The surface this nanobody covers is mostly helical, with a few adjoining loops, and it mixes aromatic and aliphatic side chains with polar ones. It belongs to a bacterial AAA-ATPase-like domain-containing protein, of which the sequence here may be a single domain.

Target sequence: MITHQLLLTNDFDGLKALFQRFFSSIPYNWYSNNDIQQYEGYYASVFYSYFASLGLDITVEDATNLGRIDMTLLFNDQVYIFEFKVVELAPEGKALQQIIDKGYADKFKGLGKAIHLVGVEFSKESRNVVGFGVESL

Starting nanobody: EVQLVESGGGLVQPGGSLRLSCTASGMISSNYIMGWYRQAPGNQRELAATITSAGHTLYADSVKGRFTISRDKNTVYLQMNSLKPEDTAVYYCHLGEFNGLEFLGDYWGQGTQVTVSS

Modelled complex:
Amino acid sequence: MITHQLLLTNDFDGLKALFQRFFSSIPYNWYSNNDIQQYEGYYASVFYSYFASLGLDITVEDATNLGRIDMTLLFNDQVYIFEFKVVELAPEGKALQQIIDKGYADKFKGLGKAIHLVGVEFSKESRNVVGFGVESL
Amino acid sequence: EVQLVESGGGLVQPGGSLRLSCTASGMISSNYIMGWYRQAPGNQRELAATITSAGHTLYADSVKGRFTISRDKNTVYLQMNSLKPEDTAVYYCHLGEFNGLEFLGDYWGQGTQVTVSS
Repeated sequence: MITHQLLLTNDFDGLKALFQRFFSSIPYNWYSNNDIQQYEGYYASVFYSYFASLGLDITVEDATNLGRIDMTLLFNDQVYIFEFKVVELAPEGKALQQIIDKGYADKFKGLGKAIHLVGVEFSKESRNVVGFGVESL
Repeated sequence: EVQLVESGGGLVQPGGSLRLSCTASGMISSNYIMGWYRQAPGNQRELAATITSAGHTLYADSVKGRFTISRDKNTVYLQMNSLKPEDTAVYYCHLGEFNGLEFLGDYWGQGTQVTVSS
């Protein structure tokens, strides 16, 4: 399965491209009579639903002492910490910065697993992924 | 072809409760987002709540804490508590189907009227 291969090799550029292709395929009329595109929860729920459909080990709204991680993925003895943000047009880097500032990785340090911080940003104008910032620890 | 059947609308006093239901038939995928949008006269349809096939929920800020979305198989329920006059609208069930990261299509119900009035 392509997504398992992308995760096994930590091909984050491939993951970004996979989701960009998906959001590009949604017809504009899905959005024309409602306000869903402004909700970051909409874009996040697509990620949650997809990863859950593959049987991957995810936790949504994973609590820490300083906040809740949008999504935590455990795969191949690695930890992936995702944050999702909606931006107007261009990436701002705030999703990844929040993971760093809130110290979300601290919960998983000491487990002997690689930790990947993944900030995903969606433009409400393009209705697509525009930022996909990664920092591996 | 997918068909959505809604029920549970009606007239209720402020502070009251209603429970909407929507049953989907003819679905071809087990991966979906289903939920409720509402439209007051002269306004755009707006999100009320959605739930995914994996159980993840999303609420508009205006209903958070008062509305609860849930599902049982291919039926979705919207429990609406502490209703206010501004909740008066036609509520439409919506389903979006996916196959992995492939959009298959979306479907709308015909709508059910909710009226909150003294």

Numbering runs sequentially along each chain, without an antibody scheme. All structures and binding effects are computed, not measured, and may be mistaken. Every mutation is in the binder and is made on the current lead, the best design so far.

Problem: What does A54->V + G96->Y, in CDR2 and CDR3, do to the starting design?

Solution: It is predicted to boost binding and becomes the current lead. Glycine 96 only grazes target W30, whereas tyrosine lies against target F22, I26, W30 and Y42 and hydrogen-bonds to Y42. Valine 54 also meets target A52 more fully than alanine does. Both plausibly fill empty space, though their shares cannot be separated.

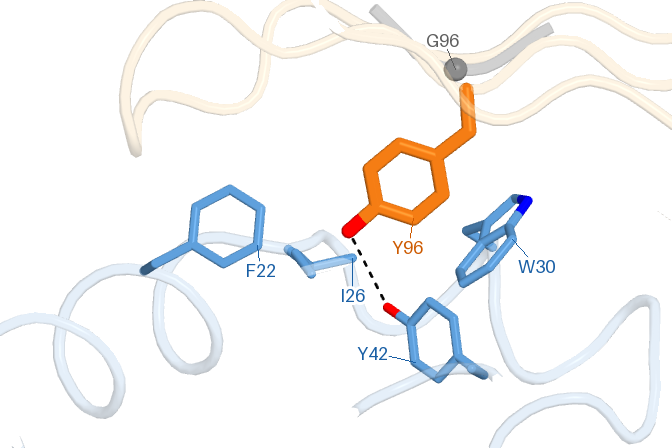
G96->Y beside target F22, I26, W30 and Y42, with the old side chain gray, the new one orange and target residues blue. The close-ups each come from a single predicted structure, whose polar contacts are dashed; the discussion ignores those that don't recur across predictions.

Problem: How does N31->I + D106->E, in CDR1 and CDR3, fare?

Solution: This mutant is far inferior by the score, and the model cannot place it reliably. In the lead, binder N31 hydrogen-bonds to target S53 and binder D106 to target W30. Isoleucine's side chain cannot make such a bond and glutamate's longer reach may misplace its carboxylate, so either could be responsible.

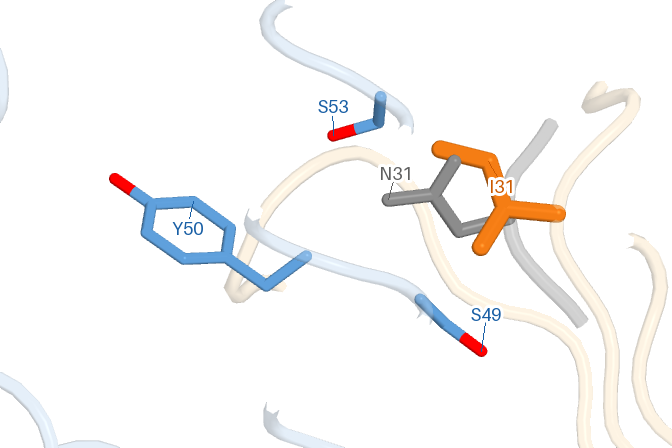
N31->I with target S49, Y50 and S53.

Problem: What follows from H56->F + Y59->F in CDR2, together with F103->P in CDR3?

Solution: The mutant is predicted to bind better and takes over as the current lead. Phenylalanine 103 touches target I26 and P27; the compact proline keeps those and adds F22, S25 and W30. At 56, phenylalanine retains target Y48 and trades V60 for S45 and E61, while binder F59 merely brushes target Y39. Binder Y96 now hydrogen-bonds to target N34 and the W30 backbone, hinting that CDR3 sits differently.

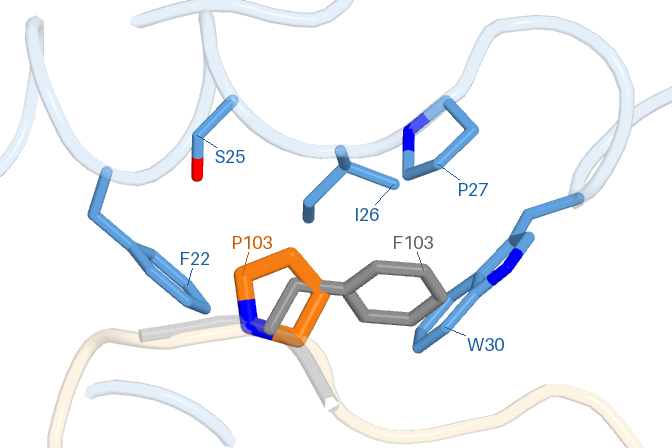
F103->P among target F22, S25, I26, P27 and W30.

Problem: What about E97->L + G100->F + D106->E, all in CDR3?

Solution: Predicted binding is much worse, with no trustworthy placement. In the lead, binder E97 and G100 only skim target W30 and Y50, respectively, while binder D106 rests on W30. Added bulk may crowd the loop, but no single mutation can be blamed.

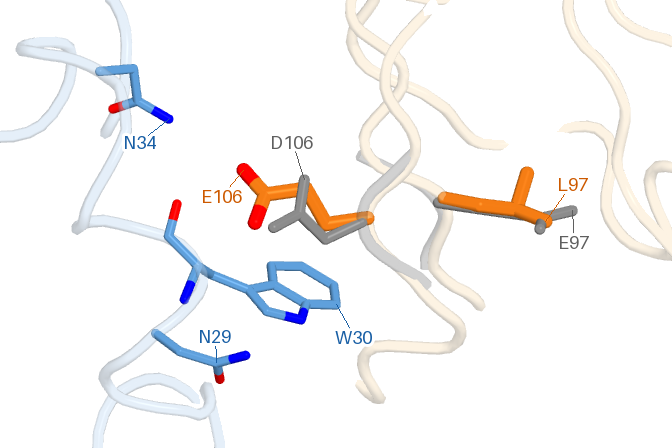
D106->E and E97->L near target N29, W30 and N34, with the mutant laid onto the earlier design's pose.

Problem: What does D106->L do on its own?

Solution: It is predicted to diminish binding. Leucine touches target W30 just as aspartate does, but binder I33, F98 and P103 lose contact with target Y42, W30 and P27, respectively. Aspartate may help hold CDR3 in shape, which a hydrophobic neighbor for the tryptophan would not replace.

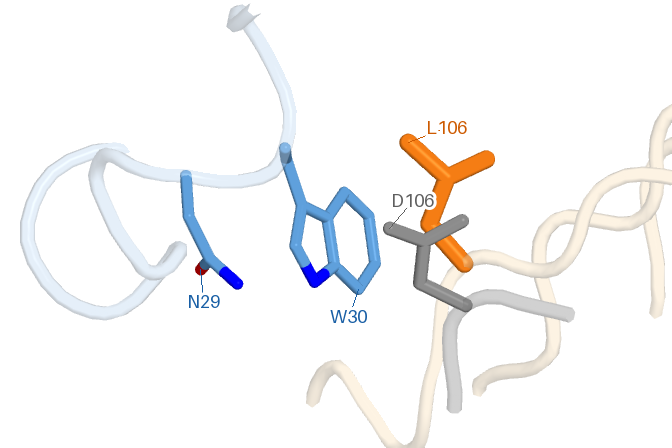
D106->L beside target N29 and W30.

Problem: How does F56->Q in CDR2 compare with the current lead?

Solution: By the score it is far inferior, and its position on the target is uncertain. The phenylalanine lies across target S45, Y48 and E61. Flexible, polar glutamine probably cannot supply the flat face that a ring offers there.

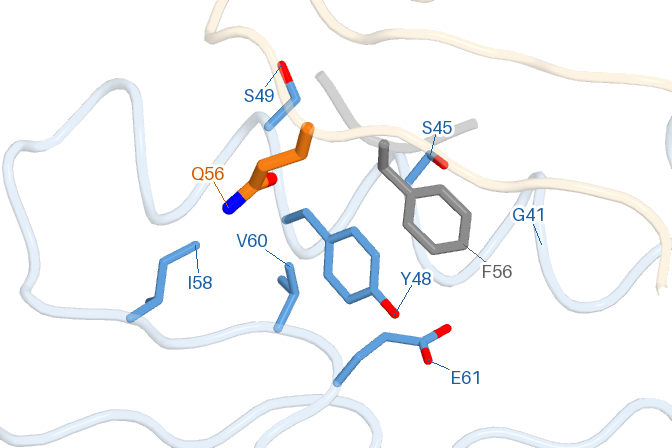
F56->Q with target G41, S45, Y48, S49 and E61.

Problem: What happens with Y32->G + F56->S + G105->P, one in each CDR?

Solution: The mutant is predicted to bind much worse, and no dependable complex emerges. Serine removes the ring that meets target Y48, echoing the glutamine result. Binder Y32 has no steady target contact and binder G105 just grazes target W30, but introducing glycine and proline could also disturb their loops.

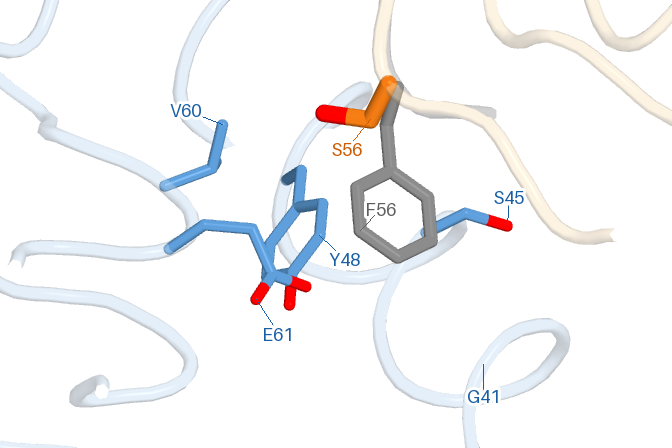
F56->S near target S45, Y48 and E61, with the mutant laid onto the earlier design's pose.

Problem: What is the effect of V54->G in CDR2?

Solution: It is predicted to diminish binding sharply, leaving no convincing placement. Valine sits against target S49 and A52. Glycine gives up that contact and may loosen the loop as well.

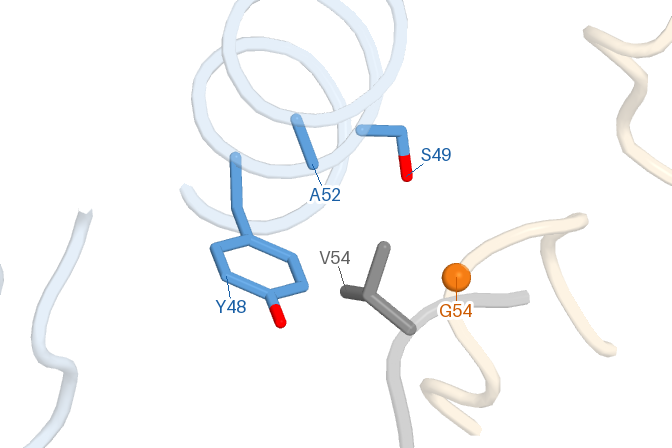
V54->G beside target Y48, S49 and A52.

Problem: And T52->S, in the same loop?

Solution: This mutant is superior by the score and becomes the current lead. Both threonine and serine touch target S45 and S49 only lightly, though framework residue L47 of the binder regains contact with target I36. Losing a methyl group may let the binder settle, but the local contacts do not explain the gain.

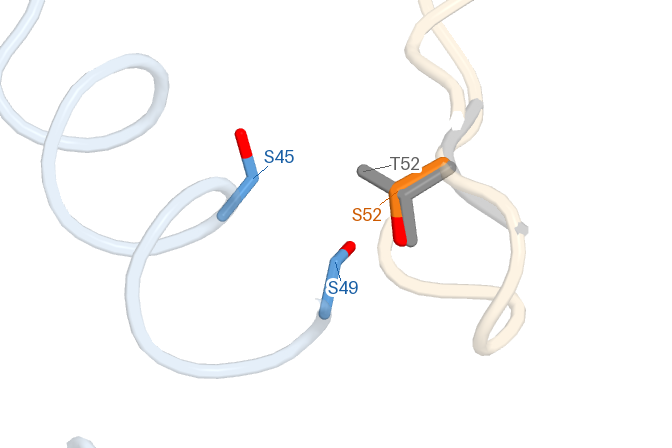
T52->S next to target S45 and S49.

Problem: How does CDR3 respond to L101->M + E102->W + D106->V?

Solution: Binding is predicted to be far worse, and the model finds no reliable arrangement. In the lead, binder L101 nestles among target L18, F19, F22 and Y50, binder E102 brushes F22, and binder D106 meets W30. Methionine keeps the hydrophobic character but changes shape, tryptophan adds bulk, and valine removes the aspartate. Any of these could contribute.

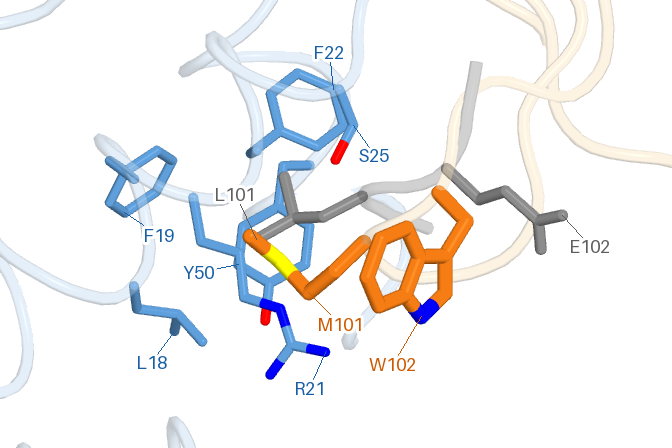
L101->M and E102->W near target L18, F19, F22 and Y50.

Problem: What comes of S52->E + G105->N, in CDR2 and CDR3?

Solution: The pair is predicted to diminish binding greatly. Contact stays faint at both sites, with glutamate near target Y48 and S49 and asparagine near target W30. Elsewhere, binder Y96 loses its hydrogen bond to target N34, and binder F56 and W108 leave target G41 and N33, respectively. The larger side chains may nudge the binder out of position.

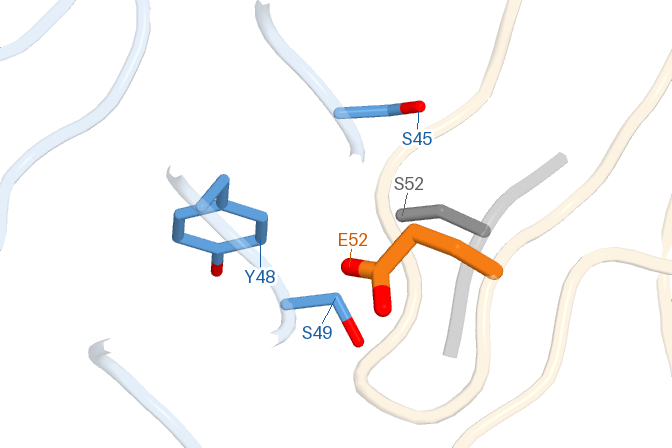
S52->E with target S45, Y48 and S49.

Problem: What does L101->E in CDR3 do?

Solution: It is predicted to bind far worse than the current lead. Leucine reaches target L18, F19, F22 and Y50, but glutamate keeps only Y50, and binder P103 also loses target F22. A carboxylate is costly to strip of water, so this hydrophobic patch probably suits it poorly.

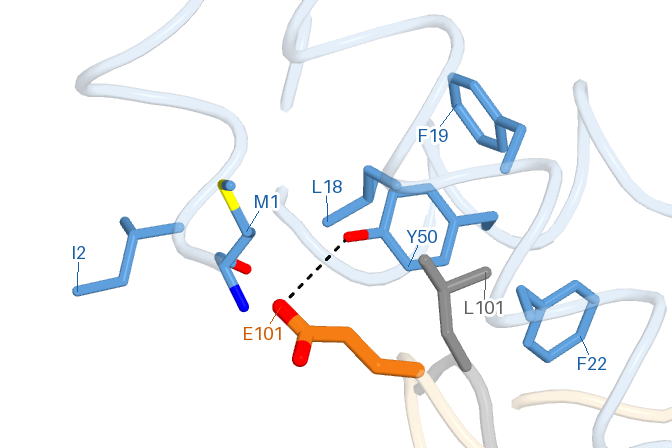
L101->E beside target L18, F19, F22 and Y50.

Problem: What if P103->F restores the starting residue?

Solution: The score rates this mutant far inferior. Phenylalanine touches target I26, P27 and W30 but misses F22 and S25, and binder Y96 loses its hydrogen bonds to target N34 and the W30 backbone. A few contacts gained elsewhere do not compensate. This single mutation suggests that proline contributed to the earlier triple mutant's gain.

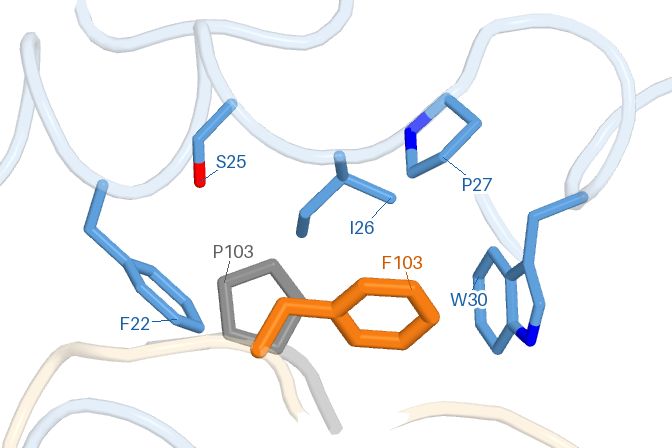
P103->F among target F22, S25, I26, P27 and W30.

Problem: How does P103->M fare at the same site?

Solution: A large drop in binding is predicted. Methionine keeps target I26 and W30 but loses F22, S25 and P27, and binder F98 comes away from target W30. With phenylalanine also falling short, hydrophobicity alone seems insufficient; proline's compact shape and constrained backbone probably matter.

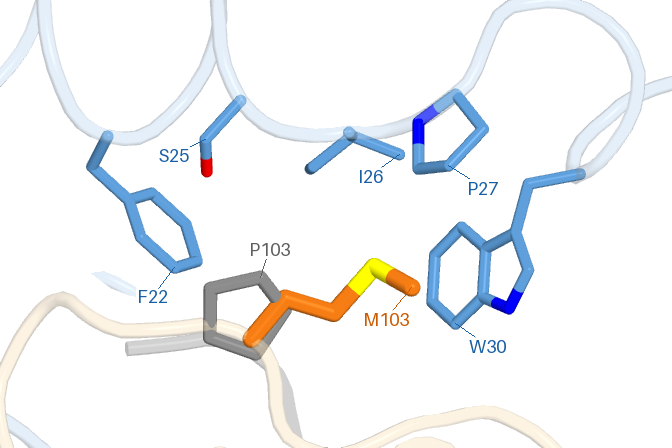
P103->M among target F22, S25, I26, P27 and W30.

Problem: What does G100->A in CDR3 change?

Solution: Predicted binding is about the same, and the current lead stays. Alanine, like glycine, only skims target Y50, so the extra methyl group appears to be tolerated without adding useful contact.

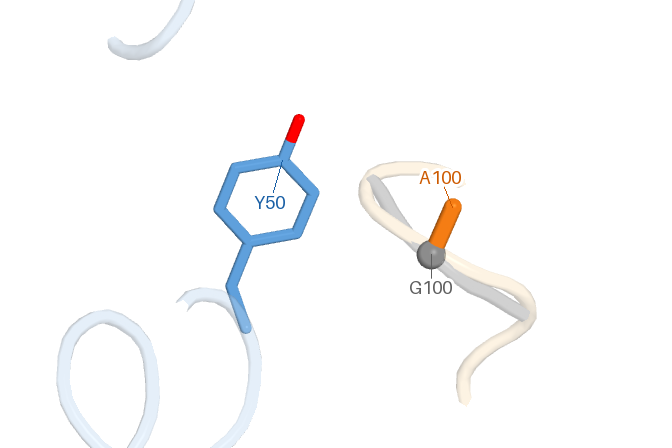
G100->A next to target Y50.

Problem: What results from Y96->G + P103->F, both returns to starting residues?

Solution: The mutant is predicted to bind much worse. Tyrosine 96 contacts target W30, I36 and Y42 and hydrogen-bonds to N34 and the W30 backbone, while glycine only grazes W30. Phenylalanine again misses target F22 and S25. Since P103->F alone is already far inferior, this pair does not isolate the tyrosine's worth.

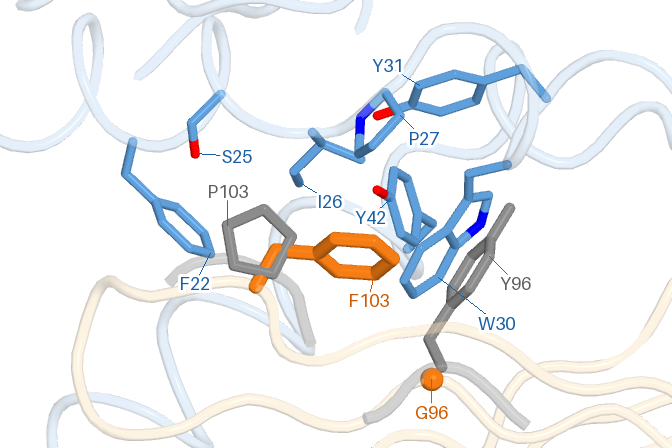
P103->F and Y96->G with target F22, S25, I26, P27, W30 and Y42.

Problem: How does I33->T in CDR1 do alongside Y96->P + L101->F in CDR3?

Solution: It is far inferior by the score and cannot be placed with confidence. Threonine makes the contact with target Y42 more polar, proline removes the tyrosine's ring and hydroxyl, and phenylalanine may be too bulky beside target L18, F19, F22 and Y50. Their separate effects are unknown.

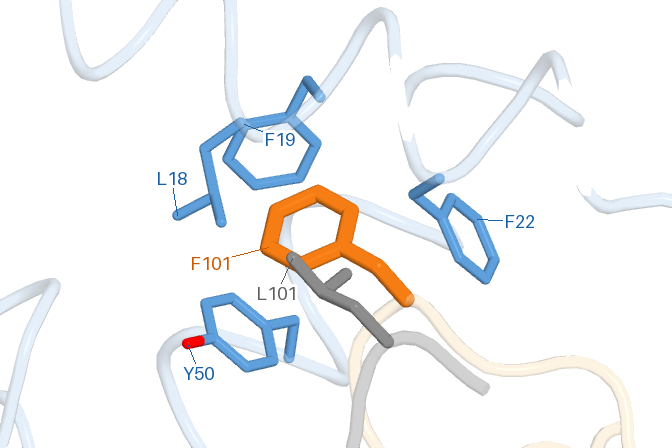
L101->F near target L18, F19, F22 and Y50, with the mutant laid onto the earlier design's pose.

The best design overall carries T52->S + A54->V + H56->F + Y59->F + G96->Y + F103->P. It is predicted to bind far better than the start, with moderate confidence in the modelled interface.

Final nanobody: EVQLVESGGGLVQPGGSLRLSCTASGMISSNYIMGWYRQAPGNQRELAATISSVGFTLFADSVKGRFTISRDKNTVYLQMNSLKPEDTAVYYCHLYEFNGLEPLGDYWGQGTQVTVSS

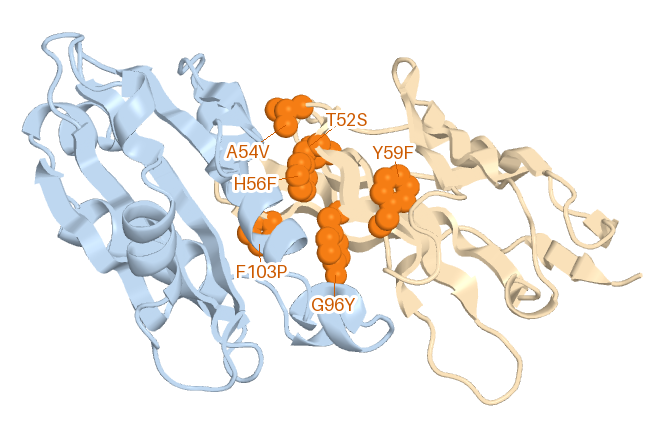
The final complex, with the target pale blue, the binder pale orange and side chains that differ from the start as orange spheres.

The predictions favor a binder whose CDR3 covers the target's hydrophobic surface around F22 and W30. That means leucine at 101 against target L18, F19, F22 and Y50, and proline at 103 against target F22, S25, I26, P27 and W30. Binder F98 adds aromatic contact, and aspartate at 106 is preferred to leucine. Tyrosine at 96 offers both a ring and hydrogen bonds, though it is never tested alone.

In CDR2, the predictions favor an aromatic ring at 56 against target Y48, valine over glycine at 54, and a small serine at 52. The binder's framework completes the interface along target N33 to Y39. They disfavor a negative charge at 101, larger hydrophobic replacements for proline 103, and glutamine in place of the ring at 56.